# Fitting a minibinder to a MerR family regulator

This site on a MerR family transcriptional regulator from Actinomycetes posed a mixed chemical problem: a binder had to cover a helical surface rich in alanine, leucine and valine while accommodating the acidic and basic side chains around it.

Target sequence: MAEREDDLGLYAISVVAQLVGTGQQNIRLYERKGLLTPDRTAGGTRQYSEADLVVLRRISELLEEGLNLAGVAKVLELEAANALLRAELKRARAR

Starting minibinder, 85 residues: SNRERAAALLREARRLAGDSELFYYMGYPFVRAASESKAALDRIERLFRRHRASDPGPEERENFAIDVAREVLDVYLRVKRRAAQ

This is the structural model for those sequences.
Amino acid sequence: MAEREDDLGLYAISVVAQLVGTGQQNIRLYERKGLLTPDRTAGGTRQYSEADLVVLRRISELLEEGLNLAGVAKVLELEAANALLRAELKRARAR
Amino acid sequence: SNRERAAALLREARRLAGDSELFYYMGYPFVRAASESKAALDRIERLFRRHRASDPGPEERENFAIDVAREVLDVYLRVKRRAAQ
Repeated sequence: MAEREDDLGLYAISVVAQLVGTGQQNIRLYERKGLLTPDRTAGGTRQYSEADLVVLRRISELLEEGLNLAGVAKVLELEAANALLRAELKRARAR
Repeated sequence: SNRERAAALLREARRLAGDSELFYYMGYPFVRAASESKAALDRIERLFRRHRASDPGPEERENFAIDVAREVLDVYLRVKRRAAQ
């Protein structure tokens, strides 16, 4: 029973909105645009993970820099590609 | 639905990656890839099942996470390019 469980960073939308300083309606907009994919309870209530919080903070940063949501989506896509390339390079060098 | 399956798999992938940022920004690609390629989603699910059954060490987990991320991103970029044409 020493198995660890780290699925406990789940937040309600009101908590996440407060932590990021972003209105709930904006968070729902980002979800509709596909920039977030929060989980849901059996009752249909959104649950946000720590990774979702990281994404929300990044969205807010990029918007503040003057990008529109299409630009935000493109940057997030490029950051995903960059993270993958870095991981693949590290793996190749370790072999 | 394929979207719900993809969301569940993304959550599992993020747990697998631990504190790695590998899947932080993969949400949109993951869901879109799953929506456009049931075959890719089925393949990713089979990889997760084999991984859980093997109880792999840390190096194997990292390699698996990279393989999943590569599959998702490649499918997504192919779908995105076709939609732009």

All structures and outcomes here are model predictions, and none was checked by experiment. Each step was compared with the reference, the best design up to that point. Swaps and residues belong to the binder unless labelled as the target's.

## 1. R3W and N63I

The predicted effect of R3W and N63I on binding was a large reduction. R3 in helix 1 had grazed target E31, and N63 in helix 4 had made a backbone hydrogen bond with target R91. Both swaps replaced polar side chains with hydrophobic ones, but the variant could not be placed reliably, leaving the cause open.

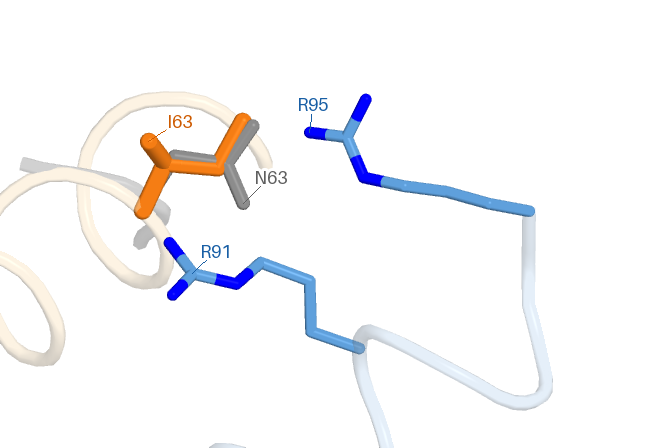
N63I overlaid on the reference pose near target R91 and R95, with the old side chain gray, the new one orange and target residues blue. Each close-up shows one of several predicted models, with close polar atoms joined by dashes; a bond that most other predictions lack is treated as absent in the text.

## 2. Y28F and R70H

With Y28F and R70H, modelled association was disfavored relative to the reference. In helix 2, Y28 had rested on target G34; F28 made a backbone hydrogen bond there and met target L35 and A73. In helix 4, R70 had covered target L84 and formed a salt bridge with target E88, whereas H70 offered only a hydrogen bond to that glutamate. The shorter, largely neutral histidine may have cost more than phenylalanine added.

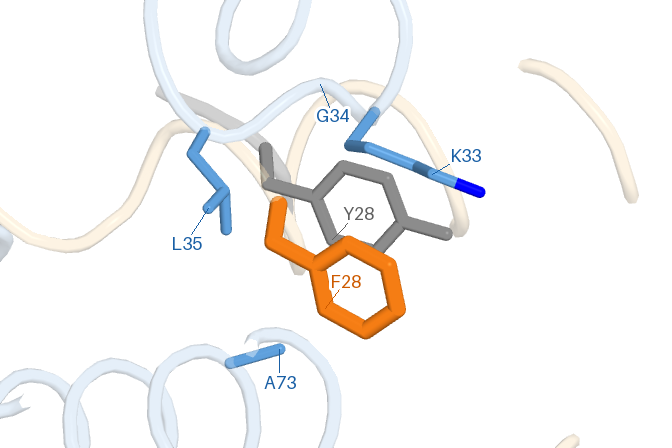
Y28F beside target K33, G34, L35 and A73.

## 3. R15M and L73D

When R15M and L73D were applied, binding was expected to weaken sharply. R15 in helix 1 had only brushed target D6, while L73 in helix 4 had lain against target A81 and L84. No dependable complex emerged, but a carboxylate on that nonpolar patch seemed the likelier problem.

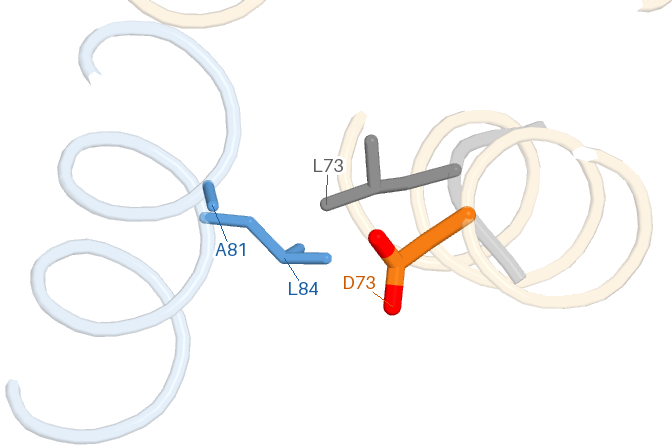
L73D with target A81 and L84.

## 4. N63E and R70V

For N63E and R70V, computed binding was much lower, and the bound arrangement was uncertain. N63 had hydrogen-bonded to target R91, and R70 had engaged target L84 and E88. Valine lacks arginine's reach and charge, which plausibly mattered, although neither swap was tested alone.

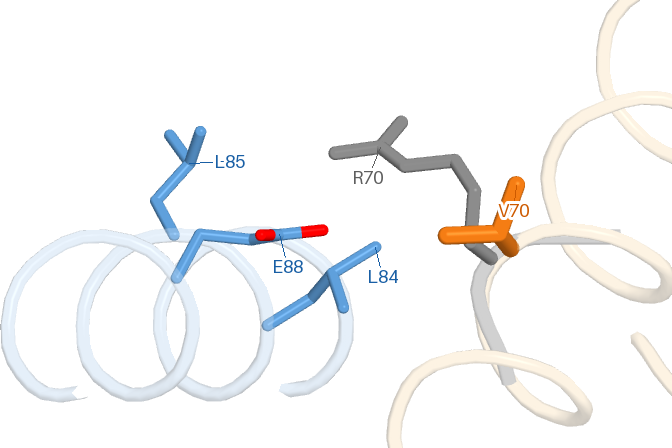
R70V near target L84, L85 and E88.

## 5. E59N and K80R

Predicted binding deteriorated markedly after E59N and K80R, both in helix 4. Position 59 had no stable contact in either form. K80 had formed a salt bridge with target E77, close to the like-charged target K74; R80 merely skimmed both. Elsewhere, R14 lost its packing on target A51, and Y25 on target V55. These scattered changes did not clearly explain so large a drop.

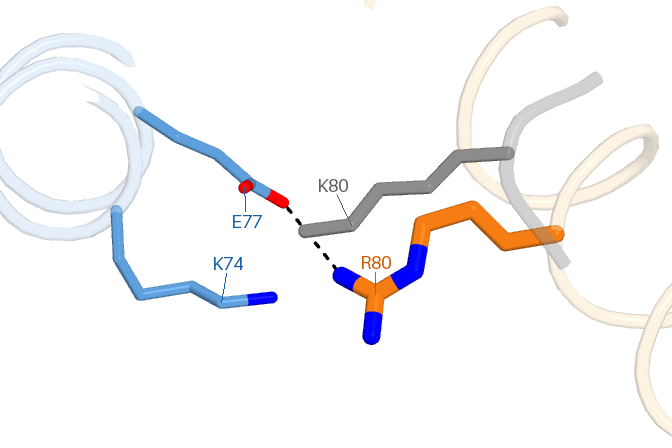
K80R alongside target K74 and E77.

## 6. E21D and L22I

Next to the reference, the variant with loop swaps E21D and L22I was predicted to bind about equally well. E21 had grazed target A83, while D21 formed a salt bridge with target R86. Position 22 moved from target L84 to target A87, and A69 picked up the leucine. Gains and losses may have cancelled, and neither swap was kept.

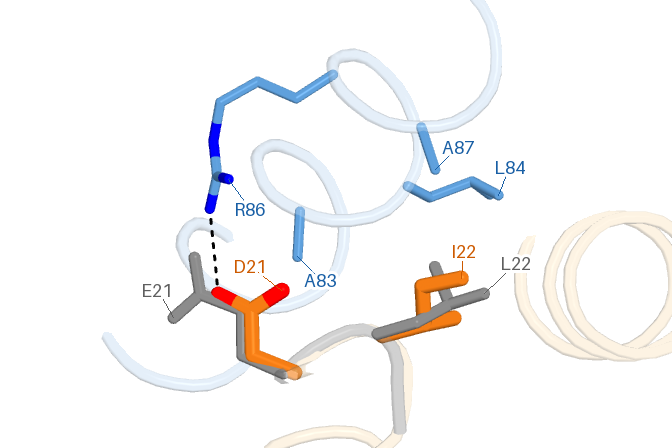
L22I and E21D with target A83, L84, R86 and A87.

## 7. Y24I and Y25L

The modelled effect of Y24I and Y25L was a steep reduction in binding. In the loop, Y24 had touched target A51 and V54, and Y25 had spanned target V55, R58, L76, E79 and A80. The variant had no trustworthy pose, but leucine probably could not fill the space occupied by the ring of Y25.

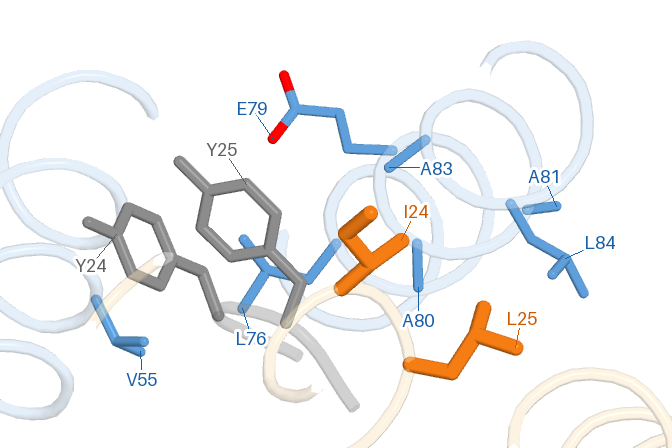
Y25L and Y24I overlaid on the reference pose, near target residues including V55, L76, E79 and A80.

## 8. D67E and L73K

For the binder carrying D67E and L73K in helix 4, predicted association was disfavored. D67 had formed a salt bridge with target R91, but E67 found no steady partner despite its identical charge. K73 still met target L84, presumably through its methylene groups, yet lost leucine's contact with target A81. Either loss could have contributed.

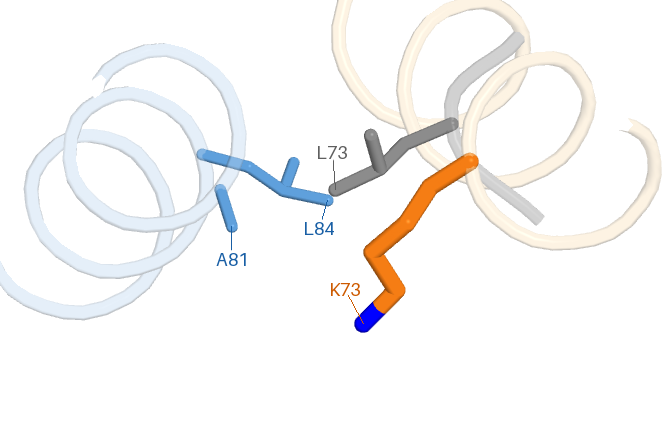
L73K next to target A81 and L84.

## 9. A7L and A65L

With A7L and A65L applied, binding was expected to strengthen, and this variant replaced the start as the reference. In helix 1, A7 had brushed target T37, and L7 lightly touched target T37, P38 and D39. Position 65 in helix 4 had no steady contact before or after.

E21 gained packing on target A83, and N63 traded its hydrogen bond to target R91 for packing. However, R14 lost its salt bridge to target D52, and R11 its packing on target D39. The contacts offered no clear explanation for the gain.

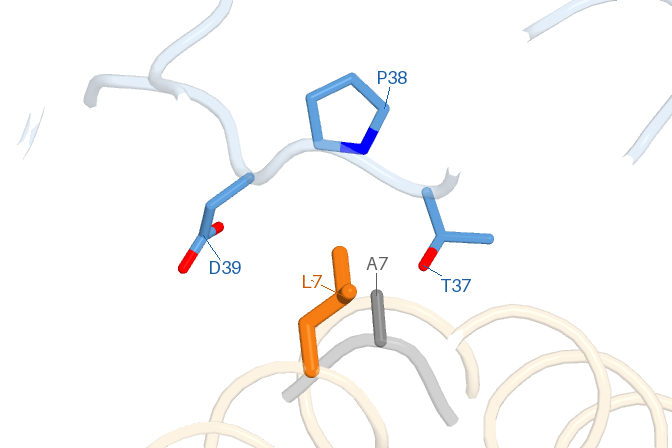
A7L near target T37, P38 and D39.

## 10. M26F and Y28P

For M26F and Y28P in helix 2, predicted binding was far lower than for the new reference. Position 26 stayed on target A80, position 28 moved from target G34 and T37 to target L35, L36 and T37, and E21 lost target A83. A rigid ring may have fitted less well than flexible methionine, though the contacts did not establish this.

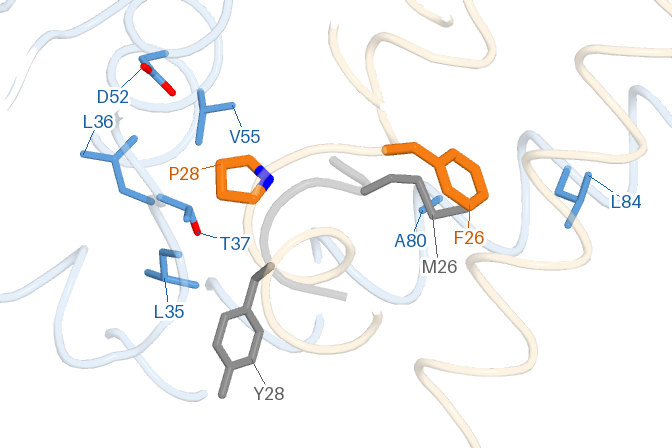
Y28P and M26F among target residues including L35, L36, T37 and A80.

## 11. R3M and G27Y

Computed binding deteriorated severely after R3M and G27Y. R3 had sat near the like-charged target R40, while M3 had no regular contact. G27 in helix 2 had just reached target T37; Y27 hydrogen-bonded to target D52 and pressed on target V55, which Y25 lost. The binder shifted as a whole, suggesting that the earlier pose had no room for a ring at position 27.

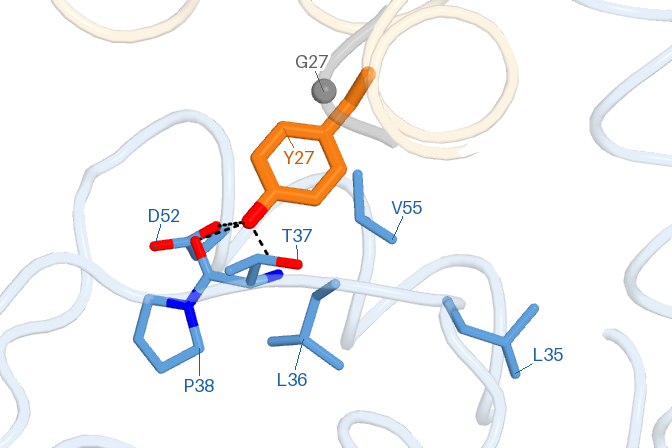
G27Y with target residues including T37, D52 and V55.

## 12. I66R and L77H

Next to the reference, the I66R and L77H variant was predicted to bind worse. In helix 4, R66 kept isoleucine's contacts with target A87, E88 and R91 but brought positive charge beside that arginine, which lost its salt bridge to D67. H77 scarcely reached target E77, where leucine had packed. Repulsion and looser packing were both plausible costs.

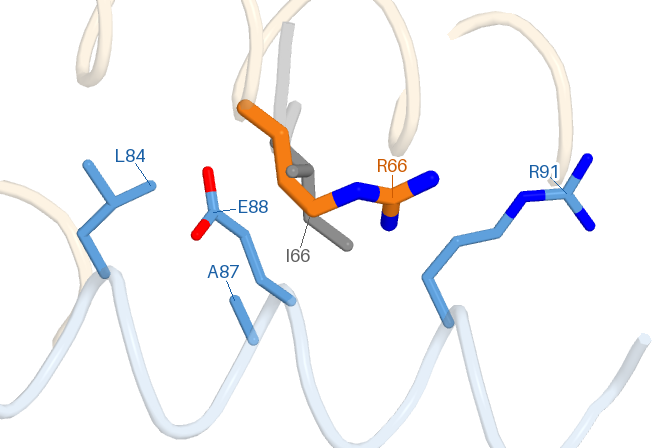
I66R beside target L84, A87, E88 and R91.

## 13. R11S and L22Y

The computed effect of R11S and L22Y on binding was a reduction. In helix 1, S11 replaced arginine's salt bridge to target D39 with a hydrogen bond. Y22 spread beyond target L84 to target A83 and A87, while M26 lost target A80. The lost charge pair or the disturbed packing may have outweighed the gains, which included a restored bridge from R14 to target D52.

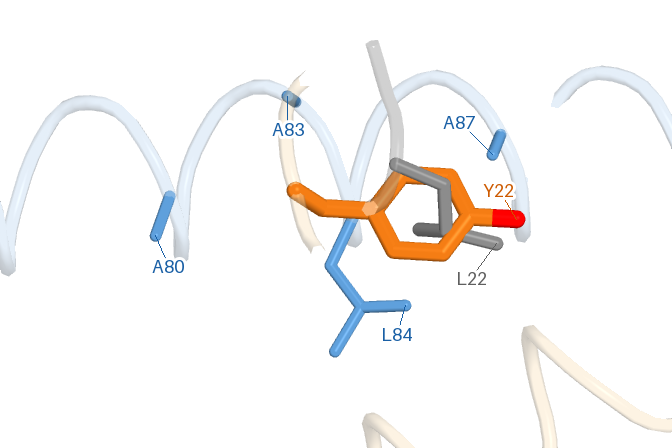
L22Y with target A80, A83, L84 and A87.

## 14. Y24I and Y28V

With Y24I and Y28V, predicted association was favored, and both swaps entered the reference. I24 retained tyrosine's contact with target V54. Position 28 exchanged target G34 and T37 for target L35 and L36, which probably suited a compact hydrophobic side chain, although the credit could not be divided. The tolerance of I24 here also pointed to Y25L as the liability in step 7.

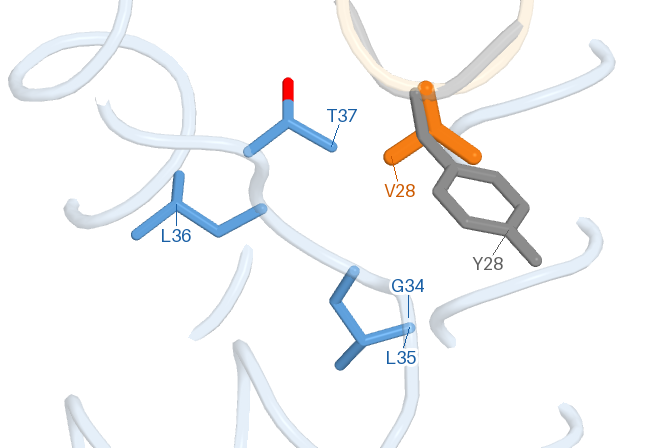
Y28V near target G34, L35, L36 and T37.

## 15. E21N and K80S

When E21N and K80S were applied, binding was expected to persist essentially unchanged, and the reference stood. E21 had packed against target A83 and paired with target R86; N21 only grazed the alanine. S80 gave up both lysine's salt bridge to target E77 and its proximity to target K74, so attraction and repulsion there may have roughly balanced.

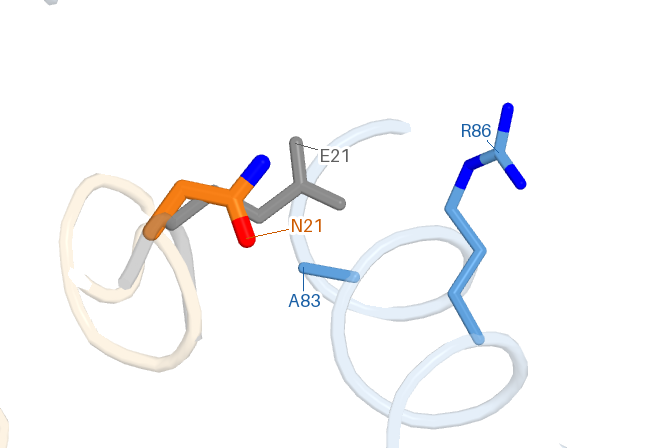
E21N alongside target A83 and R86.

## 16. V28P and R49A

For V28P and R49A, modelled binding held about steady, and neither swap was adopted. P28 kept valine's contact with target L35 and exchanged target L36 for target T37. Position 49 in helix 3 had no stable contact either way. Proline seemed acceptable this early in helix 2, making M26F the stronger suspect in step 10.

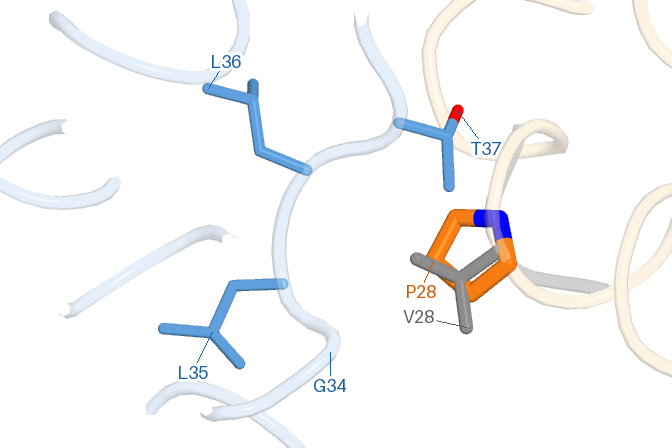
V28P beside target G34, L35, L36 and T37.

## What this target wants from a binder

The best design came from step 14 and carried A7L, Y24I, Y28V and A65L. It ranked far above the start in predicted binding, with a confidently modelled interface.

Final sequence: SNRERALALLREARRLAGDSELFIYMGVPFVRAASESKAALDRIERLFRRHRASDPGPEERENFLIDVAREVLDVYLRVKRRAAQ

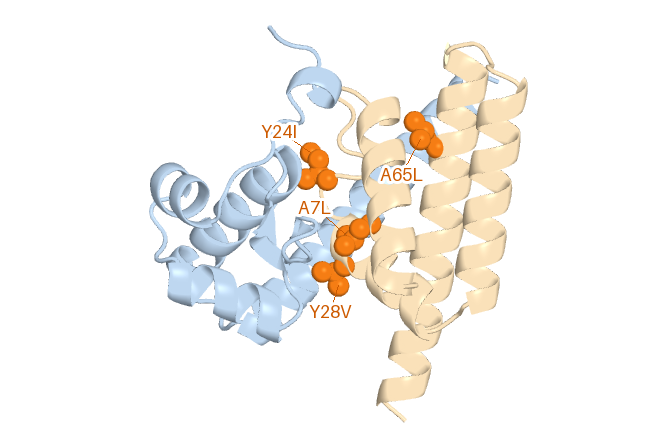
The final complex, with the target pale blue, the binder pale orange and side chains that differ from the start as orange spheres.

The predictions favored a nonpolar center: tyrosine at 25 spanning target V55, L76 and A80, methionine at 26 on target A80, and leucines at 22 and 73 on target L84. Isoleucine was tolerated at 22. Nearby, they favored isoleucine at 24 paired with valine or proline at 28. Charge pairs bordered this center, joining R11 to target D39, D67 to target R91 and R70 to target E88, while those at 21 and 80 appeared dispensable together.

Because every step combined two swaps, individual preferences remained inferences. Within that limit, the predictions favored keeping Y25 and R70 intact and avoiding charge at 73, positive charge at 66 beside target R91, and bulky rings at 26 and 27.